An aromatic ring, on a tyrosine, stands out on a target surface otherwise crowded with acidic side chains. The target is a bacterial DUF6547 family protein, and the binder is a 63-residue minibinder whose three helices lie against that surface. Every structure and every binding result here is calculated by a model; nothing has been measured.

Target sequence: MKNLDQYKMFIDDLVKLRPCVLSAWVQKDGWPKLPQDEQINQFLDVLTSEQKMVLSQMLQQARDGGIHDTLVYLNERITLDDLRIVVQGSELPVEPFDTELHYDWVCRTEGDEWPDNK

Starting binder sequence: MKKSLIEIIKLSEIVLFMPKELREKFNKEDKELKKKYKNASREEKRKKKVELLKEFIKKNYGV

Here is the predicted structure of the unmutated complex.
């Protein structure tokens, strides 16, 4: 159905939102060389490559937490407070797979197929 | 933002970082909770969601 495809796109677009700029900065040249970032860059300068990899993973987890928590908020407001997302004049389906927004998003980040796989 | 919604968000983030098997188990328990409290008020539904999250996290992570 057209509305179901919009739901899938909504979730999958947010999977594409995951890549973390700060994780890339840790792995490359750090923060911009500005006075306000001097402490961050001094900290990064004393880390090993292995420690930078762990830090990058932690930053990615924090970003994923932010996306996830936003979807938890939206799902609660949609299901309990009648918030609706409208795309091109049509309402995004509410829990079309009997699962919450954040649950579907996590499944898709992990490579799971949609339940109605066509 | 209501305090119970903030609590649901924080507790759900802990479940996010559990192994996939546990997240799937929580989803099944959450579906059963939603069926049991289908006709409850918004406030009661949120209260029961918080209770479920706390119990699940304590049982599986000990926090």

The tyrosine is Tyr73 of the target. Nearby are the target's Asp69, Glu76, Arg77 and Asp81, with Glu95, Asp98, Glu100, Glu110 and Asp112 further along. Substitutions are always in the binder. Each round is compared with the reference, the best-predicted design so far, which at first is the starting binder.

### Round 1: E13K + K49W

Problem: Glu13, in helix 1 of the binder, lies against the target's Asp69, an uncomfortable pairing of like charges. Lys49, in helix 3, forms a salt bridge with the target's Glu100. What happens with lysine at 13 and tryptophan at 49?

Solution: The double variant is predicted to bind far worse, so the reference stays. The model settles on no reliable placement, leaving no new contacts to read. Tryptophan cannot replace lysine's charge near Glu100, which may contribute, but the two changes are not separated.

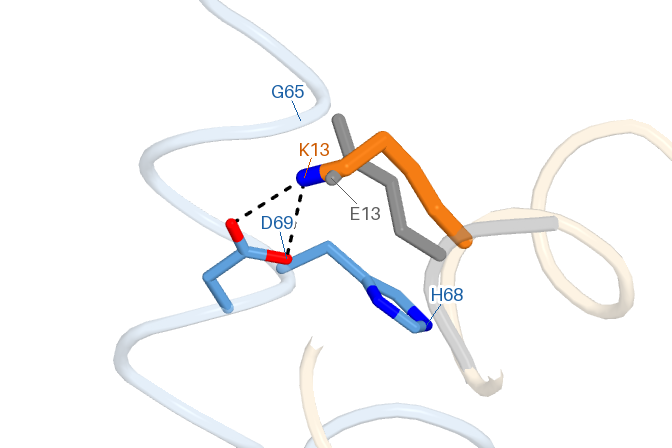
Close-up of E13K with the target's Gly65, His68 and Asp69; the old side chain is gray, the new one orange and the target's residues blue. Here and below, any dashes link polar atoms that lie close in one sampled model; only those that persist from model to model count as bonds in the text.

### Round 2: L16Y + R23K + R46E

Problem: In the reference, Leu16 of helix 1 touches the target's His68 and Val106. Arg23 of helix 2 contacts Val106 and pairs with Glu110, while Arg46 of helix 3 pairs with Glu76 and Asp81 and rests on Leu80. Can all three be exchanged?

Solution: Predicted binding is greatly reduced, and the reference is kept. Again the modelled pose is too uncertain to yield contacts. Glutamate at 46 would bring negative charge towards two target acids, a likely penalty, though the round cannot isolate it.

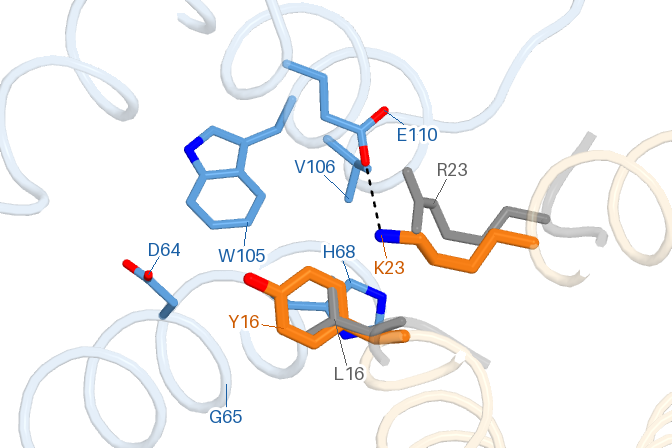
Close-up of L16Y and R23K with the target's Asp64, Gly65, His68, Trp105, Val106 and Glu110.

### Round 3: E13I + K20L

Problem: Glu13 still faces the target's Asp69. Lys20, at the start of helix 2, forms a salt bridge with the target's Asp112. Both become greasy here, isoleucine at 13 and leucine at 20. Does removing charge help?

Solution: This pair scores far below the reference in predicted binding and is not carried forward. No dependable interface emerges from the model. One plausible cost is the loss of lysine's positive charge beside Asp112, but E13I changes at the same time.

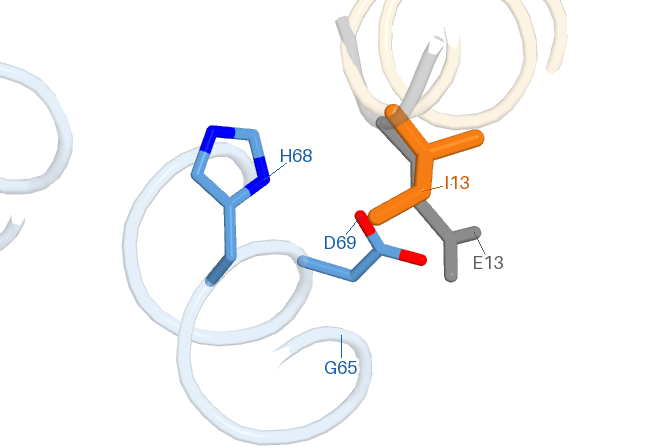
Close-up of E13I with the target's Gly65, His68 and Asp69.

### Round 4: K20R + K45V

Problem: Lys20 pairs with the target's Asp112, and arginine would keep the positive charge. Lys45, in helix 3, only grazes the target's Leu80 before it becomes valine. Is this gentler pair of substitutions tolerated?

Solution: The variant is predicted to bind worse, and the reference remains. Yet Arg20 reaches both Glu110 and Asp112 in the model, and Val45 grazes Leu80 much as lysine did. Elsewhere, Leu16 loses its contact with Val106. The added salt bridge does not explain the decline.

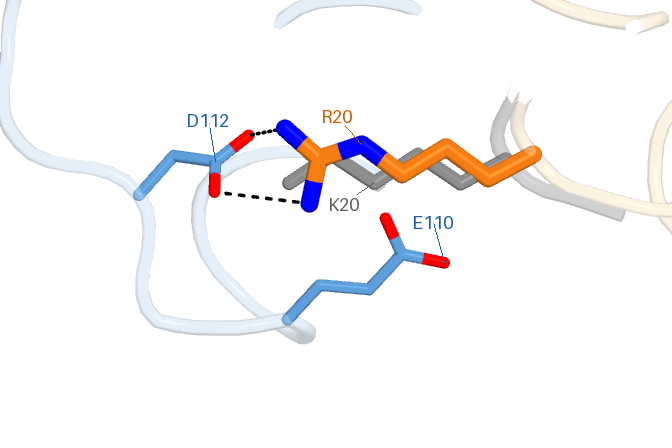
Close-up of K20R with the target's Glu110 and Asp112.

### Round 5: L5D

Problem: Leu5, in helix 1, nestles against the target's Tyr73 and Glu76. Aspartate is smaller and negatively charged, with Arg77 of the target close by. Could a new charge pair pay for the lost leucine?

Solution: On its own, L5D is predicted to destabilize the complex, so it is dropped. Asp5 does form a salt bridge with Arg77, but it sits near the like-charged Glu76 and gives up the contact with Tyr73. Binder Arg46 also loses its pairing with Glu76. Exchanging a greasy side chain for an acid beside Glu76 probably costs more than Arg77 returns.

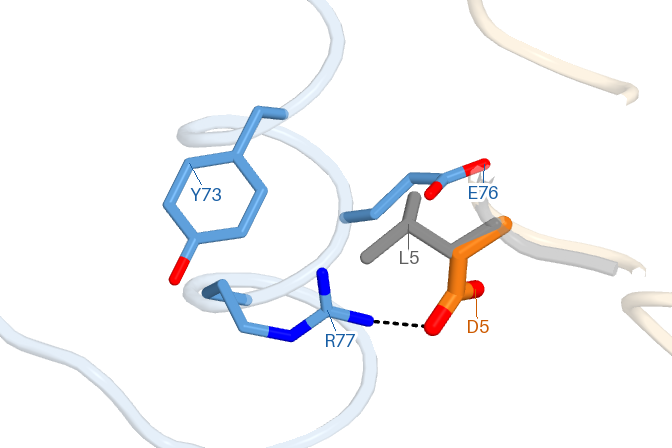
Close-up of L5D with the target's Tyr73, Glu76 and Arg77.

### Round 6: L5F

Problem: The reference still has Leu5 against the target's Tyr73 and Glu76. Phenylalanine keeps the greasy character but adds an aromatic ring. Does a larger side chain suit the spot?

Solution: L5F scores below the reference in predicted binding, and leucine stays. Phe5 keeps both contacts and adds Arg77, so the contact list gives no reason for the drop. The ring's extra bulk may fit less well here.

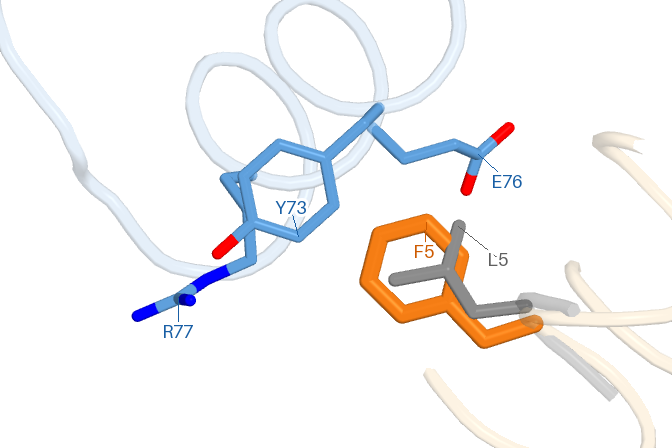
Close-up of L5F with the target's Tyr73, Glu76 and Arg77.

### Round 7: S12N + N27V + K34R

Problem: Ser12 of helix 1 touches the target's Val72, Asn27 of helix 2 touches Tyr103, and Lys34, at the far end of helix 2, pairs with Glu95 and Glu100. Do asparagine, valine and arginine serve as well?

Solution: Taken together, they are predicted to bind worse, and the reference is unchanged. Asn12 and Val27 hold their old contacts. Arg34 keeps Glu95 but takes Asp98 in place of Glu100; Lys49 gains Glu76, while Leu16 loses Val106. Charge at 34 is preserved, so charge alone does not account for the result, and no single substitution can be blamed.

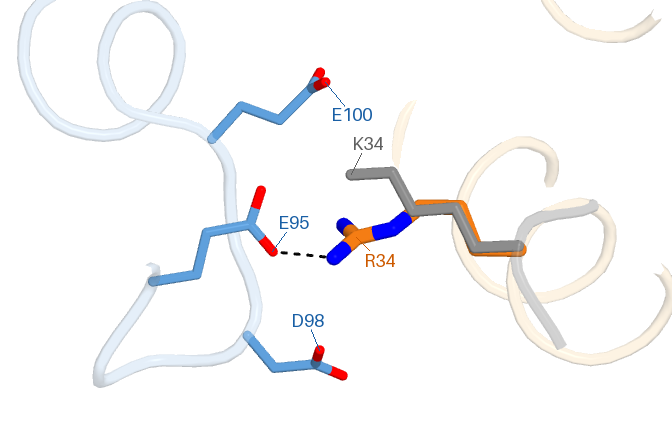
Close-up of K34R with the target's Glu95, Asp98 and Glu100.

### Round 8: K2E + E13R

Problem: Lys2, in the loop before helix 1, has no steady contact with the target. Glu13 remains beside the like-charged Asp69. What follows when Lys2 becomes glutamate and Glu13 becomes arginine?

Solution: Predicted binding is improved, and this double variant becomes the reference. Glu2 pairs with the target's Arg77, though near the like-charged Asp81. Arg13 forms a salt bridge with Asp69 and also touches Gly65, while Phe17 loses its contact with Gln61. Turning a repulsion at Asp69 into an attraction probably helps, but the share due to each substitution is unknown.

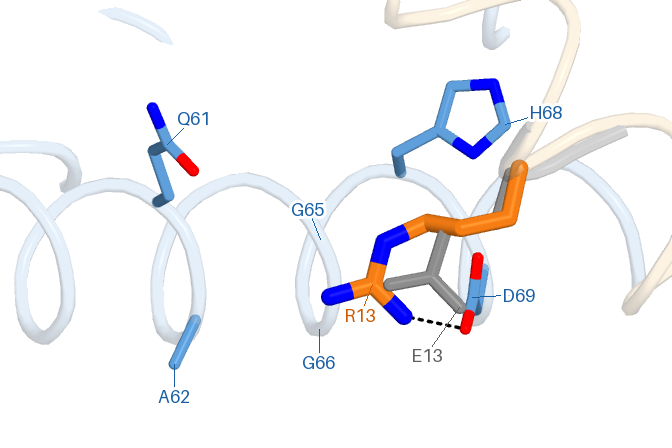
Close-up of E13R with the target's Gln61, Ala62, Gly65, Gly66, His68 and Asp69.

### Round 9: I9V

Problem: Ile9, in helix 1, touches the target's Asp69, Val72 and Tyr73. Valine is also greasy but slightly smaller. Does the trimming matter?

Solution: Predicted binding is essentially unchanged, and the reference keeps isoleucine. Val9 touches the same three residues, which fits the close likeness of the two side chains. The model does lose some contacts elsewhere, including Glu2 with Arg77 and Arg23 with Val106, without a clear effect on the outcome.

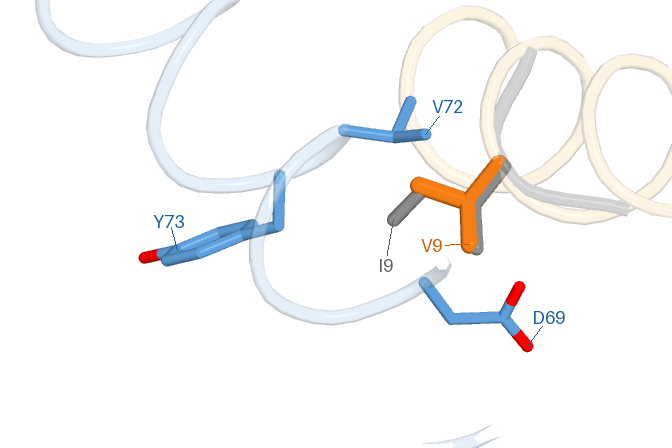
Close-up of I9V with the target's Asp69, Val72 and Tyr73.

### Round 10: L5Q + E24F

Problem: Leu5 is exchanged again, now for polar glutamine, losing a greasy partner for the target's Tyr73. In helix 2, Glu24 sits near the like-charged Asp112 and becomes phenylalanine. Does the second change offset the first?

Solution: The pair is predicted to bind worse, and the reference stands. Gln5 makes only faint contact with Glu76 and Arg77, and Phe24 only skims Tyr103. Glu2 also loses its salt bridge with Arg77. A polar side chain is probably a poor substitute for leucine beside Tyr73, although E24F may share the blame.

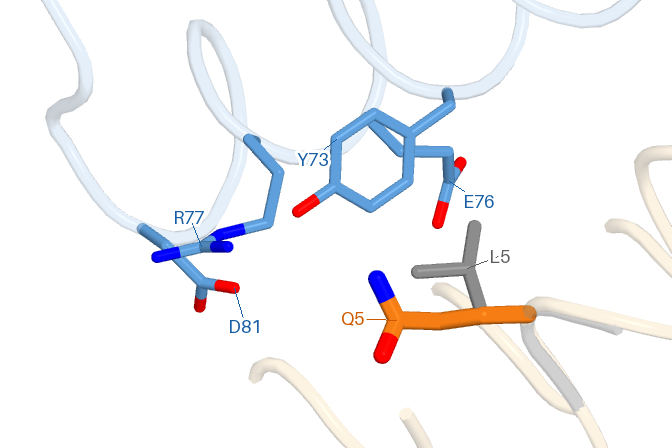
Close-up of L5Q with the target's Tyr73, Glu76, Arg77 and Asp81.

### Round 11: N27S

Problem: Asn27, in the middle of helix 2, rests against the target's Tyr103. Serine is also polar but smaller. Is the shorter side chain enough?

Solution: N27S is predicted to stabilize the complex and becomes the reference. Because it is tested alone, the gain belongs to this substitution. Ser27 still touches Tyr103, so the listed contacts do not show why; a smaller side chain may simply fit better.

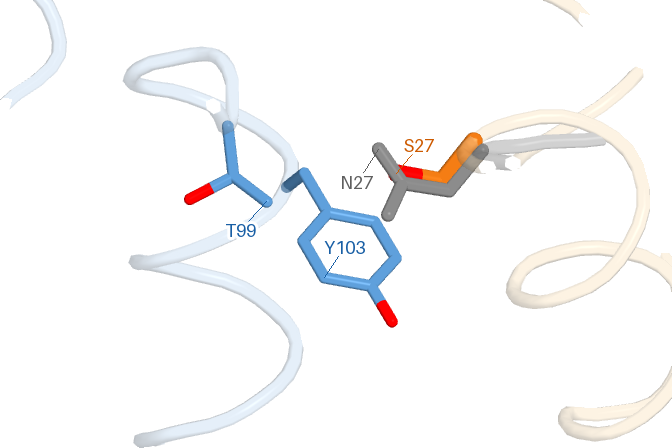
Close-up of N27S with the target's Thr99 and Tyr103.

### Round 12: R13V + L16I + E24H

Problem: Arg13 now pairs with the target's Asp69 and touches Gly65. Leu16 contacts His68 and Val106, and Glu24 lies near Asp112. Can valine, isoleucine and histidine take their places?

Solution: The triple variant scores far below the reference in predicted binding and is set aside. The model gives no trustworthy pose to examine. Valine cannot form arginine's salt bridge with Asp69, a likely loss, but the other two substitutions remain possible causes.

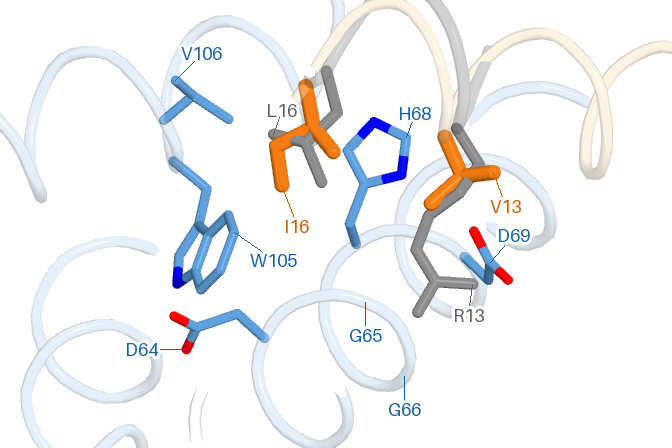
Close-up of R13V and L16I with the target's Asp64, Gly65, Gly66, His68, Asp69, Trp105 and Val106.

### Round 13: R13E + S27N + A40S

Problem: Two positions return to their starting residues, glutamate at 13 and asparagine at 27. Ala40, in a loop without steady target contact, becomes serine. How much does the reference depend on its newer residues?

Solution: Predicted binding is reduced, and the reference holds. Glu13 still touches the target's Gly65 and Asp69, but now as a like charge. Asn27 keeps Tyr103, Ser40 makes no steady contact, and Phe17 regains Gln61. Renewed repulsion at Asp69 is a reasonable part of the explanation, alongside the reversal at 27.

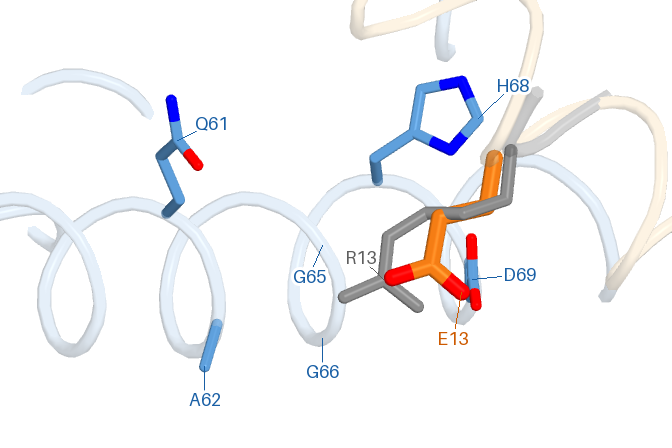
Close-up of R13E with the target's Gln61, Ala62, Gly65, Gly66, His68 and Asp69.

### Round 14: R42F + R46K

Problem: Two arginines of helix 3 are replaced. Arg42 touches the target's Leu80 and pairs with Asp81; Arg46 also rests on Leu80 and pairs with Glu76 and Asp81, despite Arg77 nearby. Do phenylalanine and lysine suffice?

Solution: This combination is predicted to bind far worse, leaving the reference in place. Phe42 and Lys46 both still touch Leu80, but every salt bridge from these two positions is gone. Losing those charge pairs probably weakens the modelled interface.

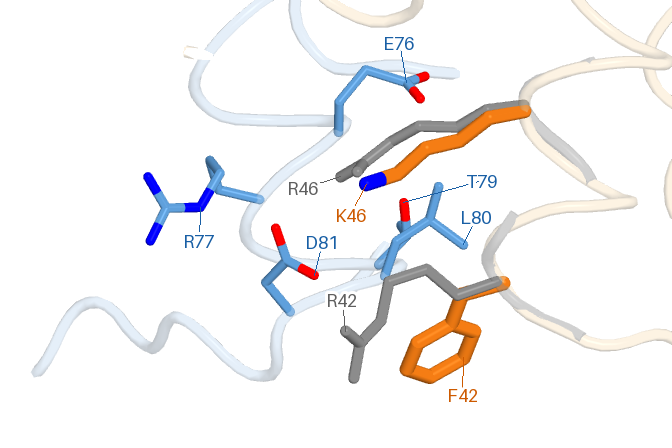
Close-up of R46K and R42F with the target's Glu76, Arg77, Thr79, Leu80 and Asp81.

### Round 15: D30N + R42K + Y61A

Problem: Asp30, in helix 2, sits near the like-charged Glu100 of the target. Arg42 contacts Leu80 and pairs with Asp81. Tyr61, near the binder's end, has no steady contact. What do asparagine, lysine and alanine do?

Solution: The triple variant is predicted to bind better and becomes the reference. Asn30 forms a hydrogen bond with Glu100, Lys42 keeps both Leu80 and Asp81, and Ala61 remains without steady contact. Lys49 adds a salt bridge with Glu76. Removing the negative charge at 30 plausibly helps, though the gain cannot be divided among the three.

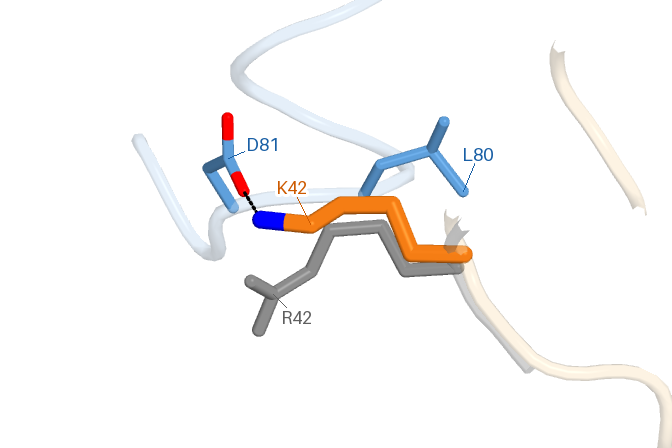
Close-up of R42K with the target's Leu80 and Asp81.

### Round 16: L16M + K34L

Problem: Leu16 touches the target's His68 and Val106; Lys34 pairs with Glu95 and Glu100. Methionine is still greasy, but leucine at 34 carries no charge. Does the interface adapt?

Solution: The complex is predicted to be less stable, and the reference stays. Met16 touches Asp64 and His68 but not Val106, while Leu34 has no steady contact. Lys49 also loses Glu100. The missing charge at 34 is a likely cost beside two acids, with L16M a possible contributor.

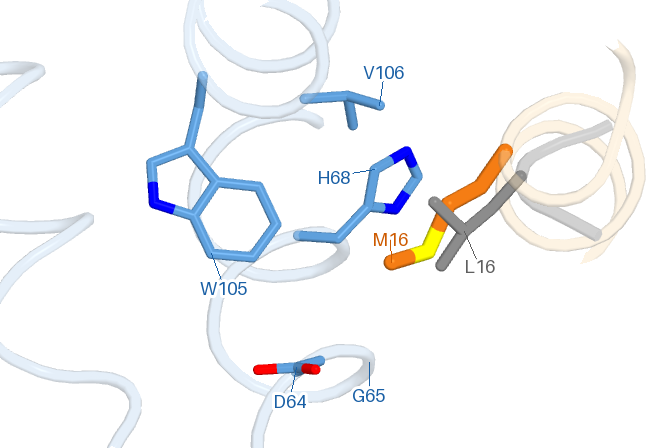
Close-up of L16M with the target's Asp64, Gly65, His68, Trp105 and Val106.

### Round 17: F17Y + R23Q + R46Y

Problem: Phe17 only lightly meets the target's Gln61. Arg23 contacts Val106 and pairs with Glu110, and Arg46 pairs with Glu76 and Asp81 while resting on Leu80. Can tyrosine, glutamine and tyrosine replace them?

Solution: Predicted binding is greatly reduced, so the reference is retained. Tyr17 gains firmer contact with Gln61, and Lys20 picks up Glu110. But Gln23 only brushes Tyr103 and Val106, and Tyr46 keeps Leu80 alone. Two positive charges disappear from an acidic surface, the likeliest common cause.

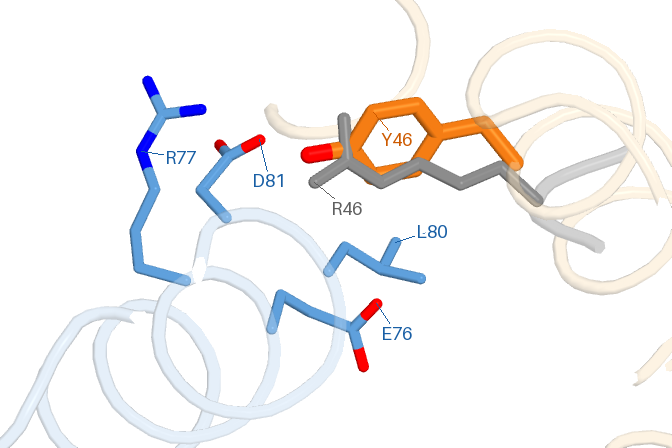
Close-up of R46Y with the target's Glu76, Arg77, Leu80 and Asp81.

### Round 18: M1A + L16E

Problem: Met1, in the leading loop, touches the target's Tyr73, and Leu16 touches His68 and Val106. Alanine shortens the first, while glutamate puts a charge at the second. Are these greasy contacts dispensable?

Solution: The double variant scores far below the reference in predicted binding and is rejected. Ala1 has no steady contact, and Glu2 loses its salt bridge with Arg77. Glu16 still touches His68 and Val106, but a charged side chain is probably a poor match for Val106. The two effects are not separated.

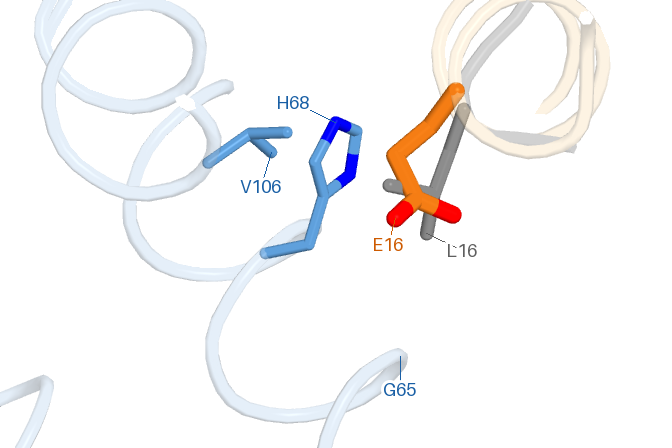
Close-up of L16E with the target's Gly65, His68 and Val106.

### The final design and its lessons

The best-predicted design is the reference from round 15. It differs from the starting binder by K2E, E13R, N27S, D30N, R42K and Y61A, and is predicted to bind far better.

Final binder sequence: MEKSLIEIIKLSRIVLFMPKELREKFSKENKELKKKYKNASKEEKRKKKVELLKEFIKKNAGV

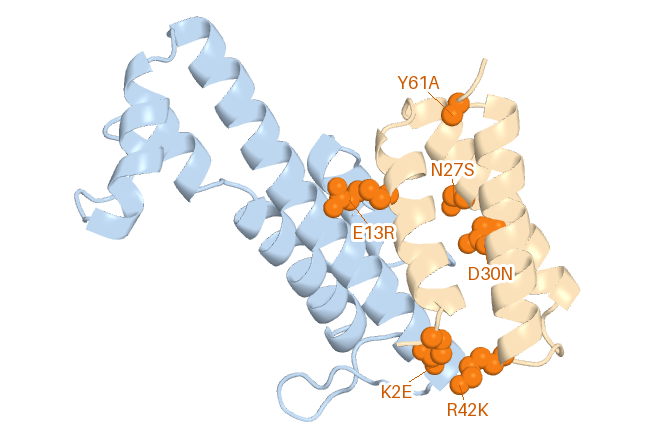
The whole final complex, with the target pale blue, the binder pale orange and the side chains that differ from the start as orange spheres.

This target wants a binder with a greasy strip on helix 1 and positive charges around it. For the strip, the predictions favor leucine at 5, beside Tyr73: aspartate and phenylalanine each do worse alone, and glutamine does worse in a pair. Position 9 accepts isoleucine or valine about equally. Leucine at 16 is the safest choice, since tyrosine, isoleucine, methionine and glutamate all appear in losing combinations, though never alone.

The target's acids call for basic partners. Arginine at 13 answers Asp69 in the improved designs; lysine there fails only alongside K49W, so it is not ruled out. Arginine at 46 serves Glu76 and Asp81, and every replacement tried there belongs to a losing group. Either arginine or lysine at 42 can pair with Asp81. Lysines at 20, 34 and 49 also face acids, but the losses with arginine at 20 and 34 show that positive charge is not the whole story.

On helix 2, the predictions favor small, polar serine at 27 against Tyr103, and they are consistent with uncharged asparagine at 30 near Glu100. What to avoid is acid facing acid, and the removal of basic residues that already have an acidic partner. A longer contact list is no guarantee either: L5F and K20R + K45V each gain a contact at a substituted position and are still predicted to bind worse.